The target was a bacterial protein of the GYD family. Its binding site lay mainly along two helical stretches, where nonpolar side chains were bordered by lysines and arginines.

Target sequence: MPTYVSLLNWTDQGIRTVKETTKRAKAFHNMAEKMKVKVREIHWTMGRYDVVVVMEAPDDEAVSRLMLGLGTSGNVKSETLRAYSAREMARILEGIP

The starting design was an 89-residue minibinder: SELLDFVKENEEEFAGKANAVLEQLRQNGIPPTDKNIAEAFYYYALFAFYEDLAENGEDEDEDYEFSEEEIEEVKRLGLRIFKEEMARQ

A model of the two together, with the target as the first chain:
């Protein structure tokens, strides 16, 4: 199942109510299950990004639905990457002429 | 149905999200058709529903199922709320 990495930053609203962040993560996890998205890891991070989420999903649309719902809440903005394992990357490389 | 009732009981909050829905569609390159607005509202409603459960300690491993009919009713209600809010602005 495809892997995705979402990189999140707090909005002004999100940081003002940051004490709710772990409850929001639980809500996110429950919604993800409804959308057939497996949340592998959630980490609150120091540096350029505030939260990093690693997910497995059947397709891009499942992740898009989840991230639209989350983004509309107004607490985070996100950038999402399609990620490849070493095995997947090896298969991609075999397709190069 | 629990999701539809949740939206009905919180219509003012959902009306307050009309501009947020448009901004999310714009950021993702999705045209703001009635269909796309209704779907975006539904995805936000799902998130808000689970967030409310978590805030009240009701977020256990419960698996909520919503029928296609309830989902369509939520989409229709969300679009109505959106259009009424945009008309007020």
């Amino acid at each position: 199942m495809p892997t995705y990495v979402s990189l999140l930053n707090w909005t002004d609203q999100g940081i003002r109510t940051v004490k709710e962040t772990t409850k929001r993560a639980k809500a996110f996890h429950n919604m993800a299950e409804k959308m057939k998205v497996k949340v592998r890891e959630i980490h609150w991070t120091m540096g350029r990004y505030d939260v990093v989420v690693v997910m497995e999903a059947p397709d891009d649309e499942a992740v898009s639905r989840l991230m639209l719902g989350l983004g509309t809440s107004g607490n985070v903005k996100s950038e999402t990457l399609r990620a490849y394992s070493a095995r997947e990357m090896a298969r991609i490389l075999e397709g190069i002429p | 149905s629990e999701l539809l009732d949740f939206v009905k009981e919180n219509e003012e909050e959902f009306a307050g999200k009309a501009n947020a829905v448009l901004e999310q569609l714009r950021q993702n390159g999705i045209p703001p058709t009635d269909k796309n607005i209704a779907e975006a509202f539904y995805y936000y409603a799902l998130f808000a529903f689970y967030e409310d459960l978590a805030e009240n300690g009701e977020d256990e491993d419960e698996d909520y199922e919503f029928s296609e009919e309830e989902i369509e009713e939520v989409k229709r209600l969300g679009l109505r709320i959106f259009k009424e809010e945009m008309a007020r602005q």

The binder met the site with its first two helices and nearby loops. All structures and outcomes here were predicted by a model, and no binding was measured. Each variant was built on and compared with the incumbent, the best design up to that point. Substitutions always refer to the binder.

## Variant 1: K17N/V21N

In binder helix 1, Lys17 hydrogen-bonded to the backbone of target Thr72 and Ser73, while Val21 grazed Thr72. Predicted affinity was far lower. The binder could not be placed reliably, and the effects of the two substitutions could not be separated.

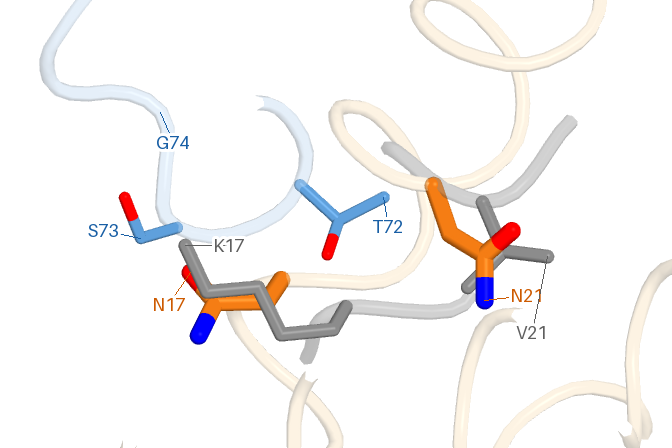
K17N/V21N near target Thr72 and Ser73, with old side chains gray, new ones orange and target residues blue. In every panel, a dashed line is a polar contact in that particular model; a bond that most other predictions lack is treated as absent in the text.

## Variant 2: F47A

Phe47, in binder helix 2, lay against target Ala27, Phe28, Met31, Gly69, Leu70 and Ser73. The variant ranked far worse, with no dependable binding geometry. A methyl group probably could not replace a ring that bridged both helical stretches.

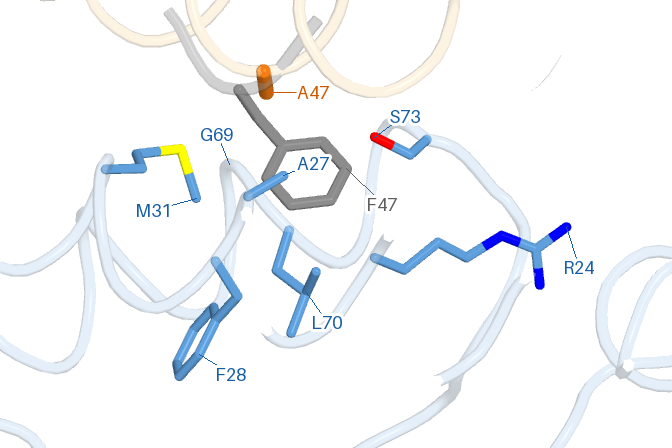
F47A beside target Phe28, Met31 and Leu70.

## Variant 3: Y50G

One turn along, the binder's Tyr50 covered target Ala27, Asn30 and Met31. Glycine brought a large predicted loss and left the binder's position uncertain. It removed a broad contact surface and may also have loosened the helix.

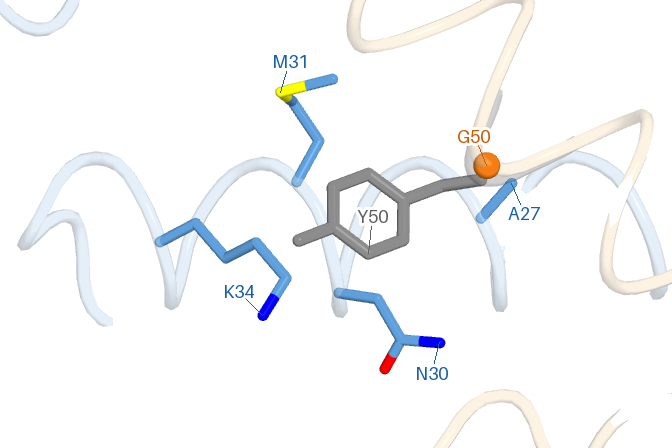
Y50G opposite target Ala27, Asn30 and Met31.

## Variant 4: N28H

Asn28, in binder helix 1, rested on target Leu68. With histidine, predicted affinity was far higher, and this variant became the incumbent. His28 kept the Leu68 contact, and binder Ala20 now met target Thr72. The flat imidazole ring may have seated the helix better than the smaller amide had.

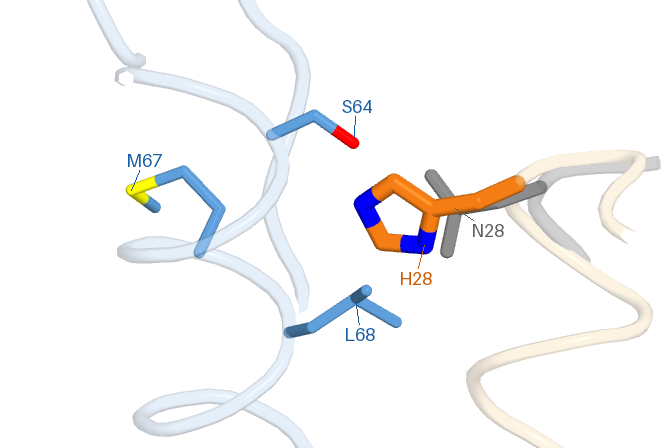
N28H beside target Ser64, Met67 and Leu68.

## Variant 5: Q24S

Gln24, in binder helix 1, stretched across target Leu68, Gly71 and Thr72. The substitution ranked far worse. Ser24 hydrogen-bonded to Thr72 and the Leu68 backbone but no longer reached Gly71, suggesting that the new bonds did not make up for lost coverage.

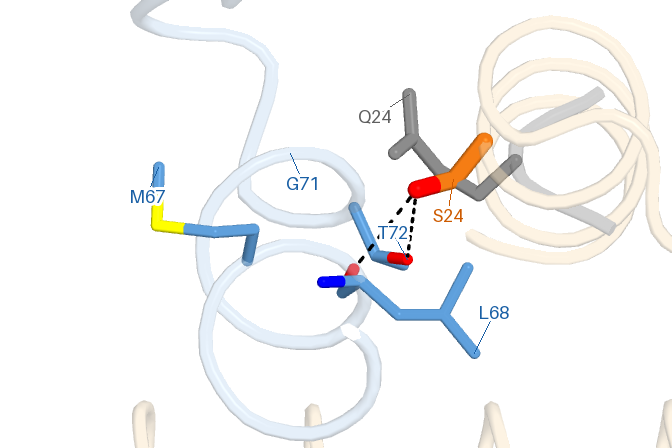
Q24S near target Leu68, Gly71 and Thr72.

## Variant 6: E51D

In the incumbent, Glu51 of helix 2 only brushed target Arg24, Ala27 and Asn75. Predicted affinity was lower with aspartate. Asp51 stayed in faint contact with Arg24 and Ala27, and binder Asp63 gained a salt bridge to target Lys34. Keeping the charge with less nonpolar surface and a weaker helix preference may explain the loss.

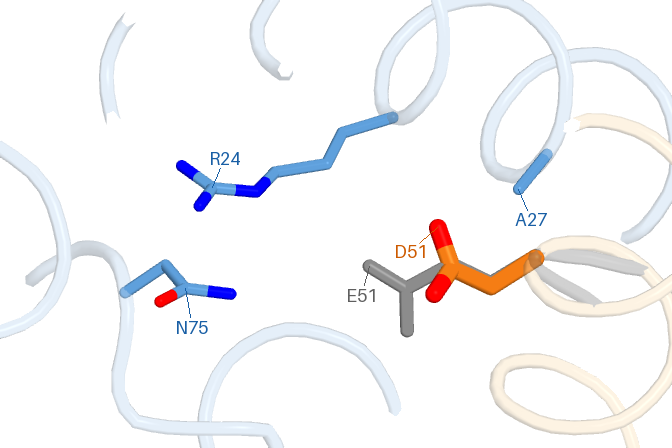
E51D near target Arg24, Ala27 and Asn75.

## Variant 7: L25I/Y64Q

Leu25 in binder helix 1 lightly touched target Leu68, and the binder's loop residue Tyr64 made a backbone hydrogen bond with target Lys34. A large predicted loss followed, without a reliable complex. Neither contact obviously required the original side chain, so the cause remained unclear.

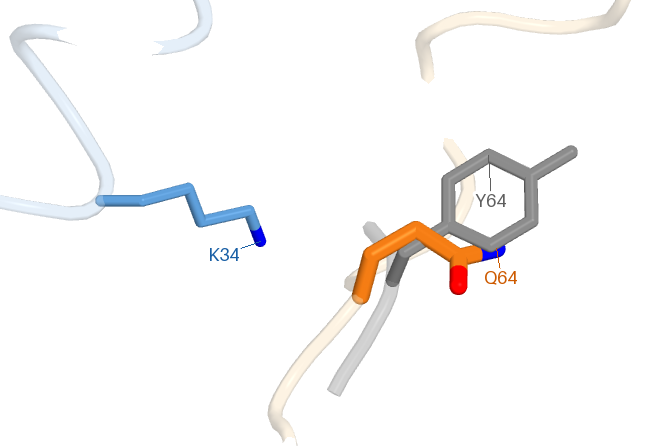
Y64Q beside target Lys34.

## Variant 8: Q24M/D59H

Binder Gln24 contacted target Leu68, Gly71 and Thr72, while Asp59, in a binder loop, formed a salt bridge with target Lys26. The pair ranked far worse. Met24 kept the same neighbors, but His59 found no lasting partner and binder Ala20 left Thr72. Losing either the amide or the charge could have been responsible.

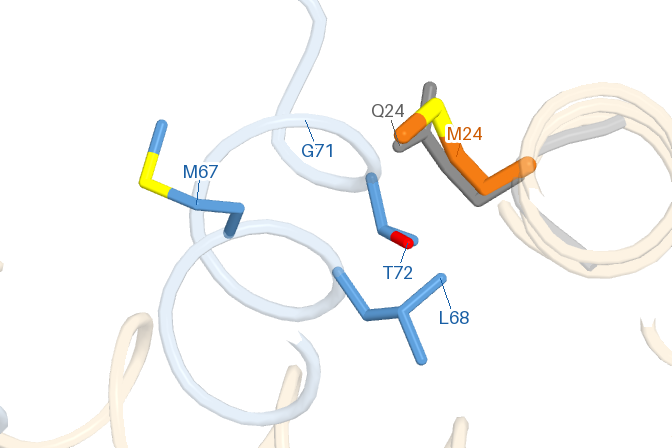
Q24M near target Leu68, Gly71 and Thr72.

## Variant 9: Y43V

Tyr43, in binder helix 2, leaned on target Met35 and Arg65 and hydrogen-bonded to the latter. Valine gave far lower predicted affinity. It touched target Met31 and Arg65 but lost Met35 and the hydrogen bond, so the tyrosine's reach and polar tip probably mattered.

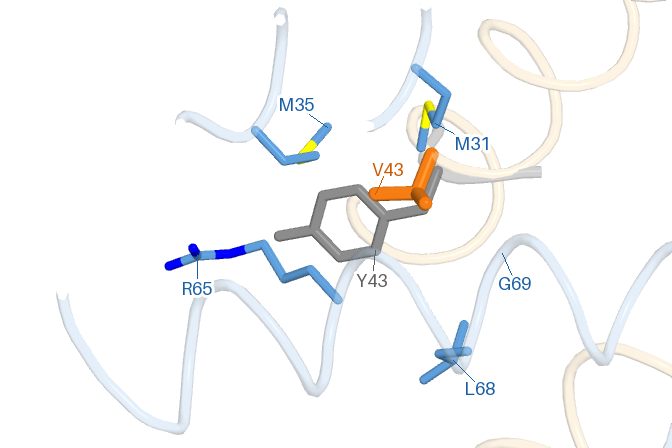
Y43V among target Met31, Met35 and Arg65.

## Variant 10: E62H

Glu62, in a binder loop, sat near the similarly charged target Glu33. The ranking was essentially unchanged, and the incumbent stayed. His62 made no persistent contact, and any repulsion it relieved was presumably minor.

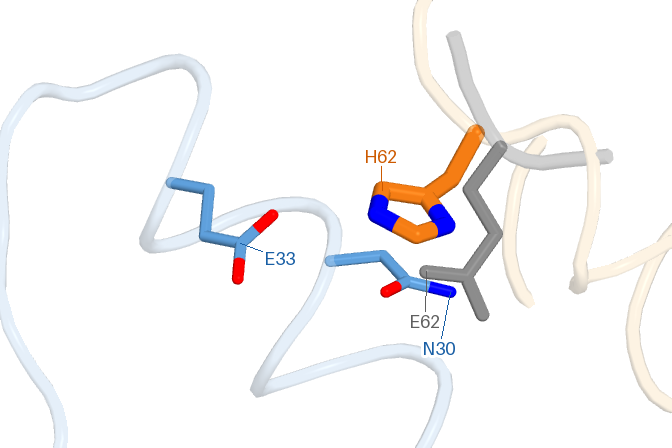
E62H near target Asn30 and Glu33.

## Variant 11: K17L

The binder's Lys17 lay against target Thr72 and hydrogen-bonded to the backbone there and at Ser73. The predicted loss was large, and no trustworthy placement emerged. Leucine cannot donate side-chain hydrogen bonds, and the asparagine tried earlier was shorter than lysine, so this position appeared to need a long donor.

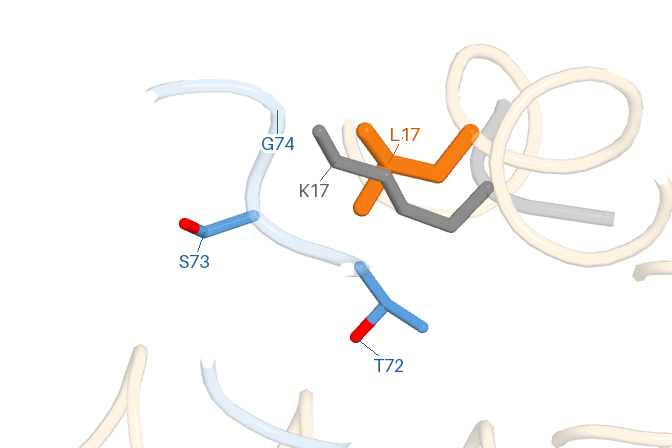
K17L beside target Thr72, Ser73 and Gly74.

## Variant 12: F47Y

Binder Phe47 nestled among target Ala27, Phe28, Met31, Leu70 and Ser73. Tyrosine ranked better and was carried forward with N28H. It touched the same residues, preserving the aromatic bulk that alanine had lacked. The contacts did not reveal why the added hydroxyl helped.

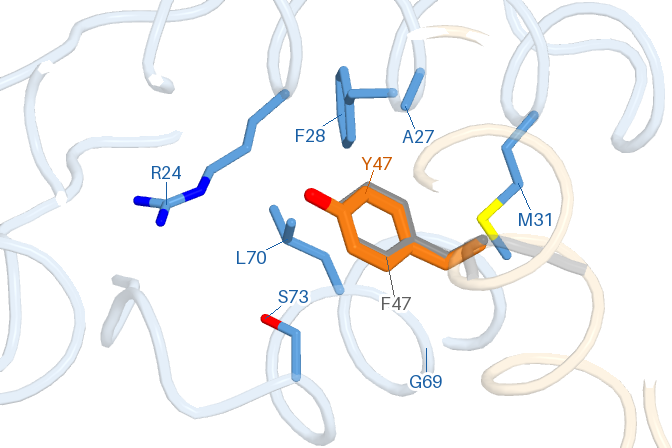
F47Y among target Phe28, Met31, Leu70 and Ser73.

## Variant 13: Y44L/A54R

In binder helix 2, Tyr44 covered target Thr72 and Ser73, and Ala54 met target Lys23. Predicted affinity was far lower, and the arrangement of the complex was uncertain. Removing the ring or crowding an arginine against a lysine could each have contributed.

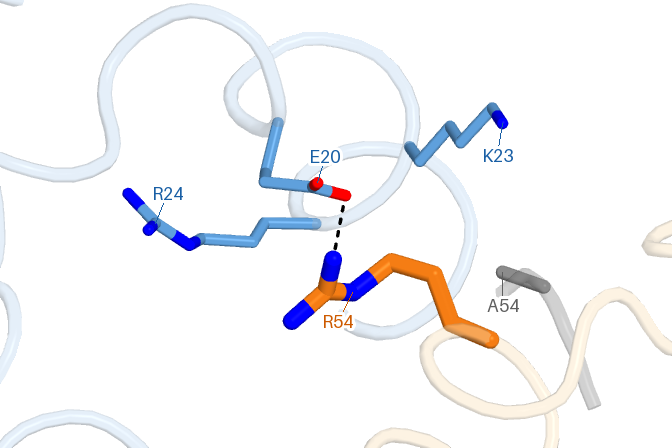
A54R near target Glu20, Lys23 and Arg24.

## Variant 14: Y50G

This substitution recurred in the Tyr47 incumbent, where Tyr50 contacted target Ala27, Asn30, Met31 and Lys34. Again it ranked far worse. Gly50 merely skimmed Ala27, while binder His28 lost target Ser64 and binder Ala54 lost target Lys23. The disturbance apparently spread beyond the missing ring.

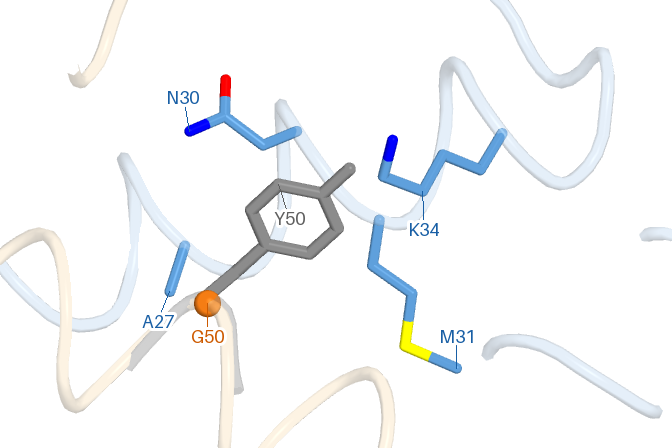
Y50G opposite target Ala27, Asn30, Met31 and Lys34.

## Variant 15: Y50F

Here binder Tyr50, lying on that same target patch, gave up only its hydroxyl. Predicted affinity held about level, so the incumbent was retained. Phe50 kept all the tyrosine's partners, and binder Glu55 came near the like charge of target Glu20. The ring seemed to be what mattered.

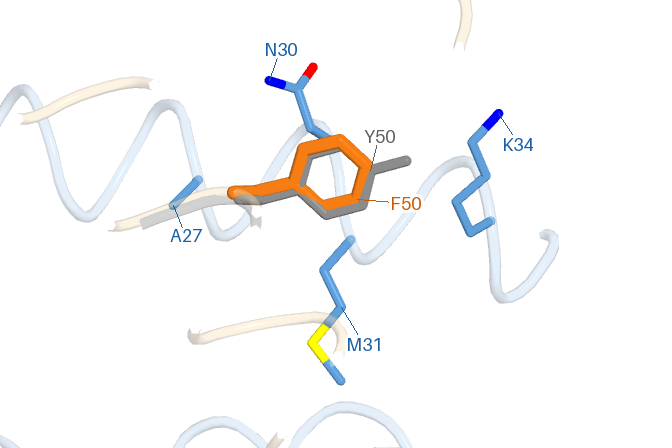
Y50F against target Ala27, Asn30, Met31 and Lys34.

## Variant 16: Y50N

A small amide replaced the ring of binder Tyr50, which had reached from target Ala27 to Lys34. The result was a predicted loss. Asn50 kept only Ala27 and Met31, and binder Ala54 left target Lys23. New contacts from the binder's loop, a Glu60 salt bridge to target Lys26 and Tyr64 against target Lys34, apparently did not offset the reduced coverage.

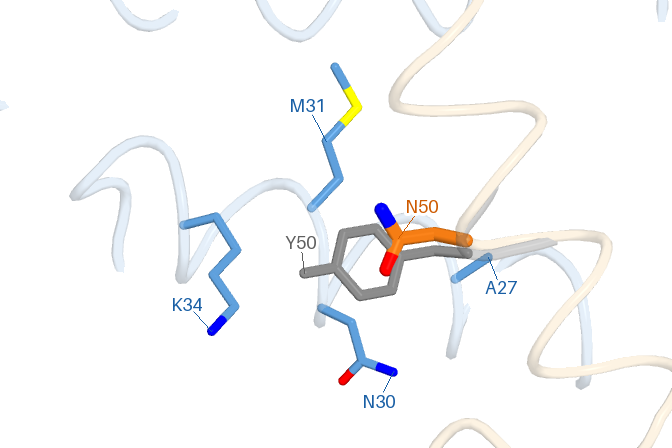
Y50N near target Ala27, Asn30, Met31 and Lys34.

## Variant 17: Y50F/E51L

Binder Tyr50 covered target Ala27, Asn30, Met31 and Lys34, and in this incumbent its neighbor Glu51 formed a salt bridge with target Arg24. The pair produced a predicted gain and became the incumbent. Phe50 held the same patch, and Leu51 settled against target Lys23, Arg24 and Ala27. Binder Leu46 lost target Met31, and binder Glu55 again approached target Glu20. Because Y50F alone had been neutral, the gain probably came from leucine, which could cover the hydrocarbon stems of lysine and arginine.

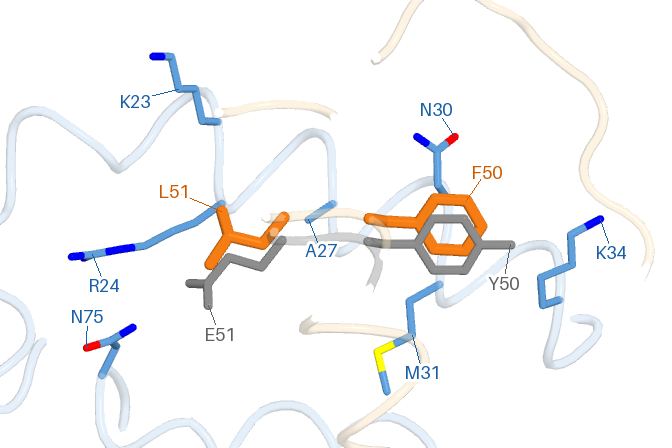
Y50F/E51L along target Lys23, Arg24, Ala27 and Met31.

## The final design and the target's preferences

The best design carried N28H/F47Y/Y50F/E51L and ranked far better than the start, with a confidently predicted interface.

Final sequence: SELLDFVKENEEEFAGKANAVLEQLRQHGIPPTDKNIAEAFYYYALYAFFLDLAENGEDEDEDYEFSEEEIEEVKRLGLRIFKEEMARQ

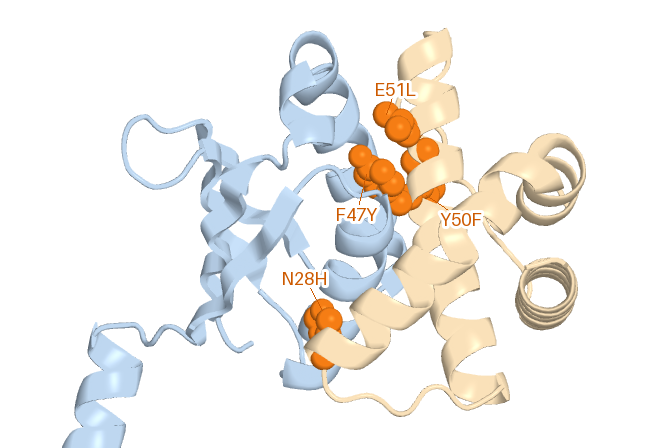
The final complex, with the target pale blue, the binder pale orange and the side chains changed from the start as orange spheres.

On binder helix 2, the predictions favored aromatic rings around target Met31 and Met35: tyrosine at 43, tyrosine over phenylalanine at 47, and either ring at 50. At 51, leucine was preferred to an acid when paired with Phe50, even at the cost of a salt bridge.

On binder helix 1, they favored lysine at 17 to reach the target backbone at Thr72 and Ser73, glutamine at 24 to span target Leu68 to Thr72, and histidine at 28. In the final model, that histidine touched target Met67 and Leu68 and hydrogen-bonded to Ser64.

The changes to avoid, by these predictions, were small side chains at binder positions 24, 43, 47 and 50, a nonpolar replacement for Lys17, and aspartate at 51. Removing the like charge at loop position 62 offered no predicted benefit.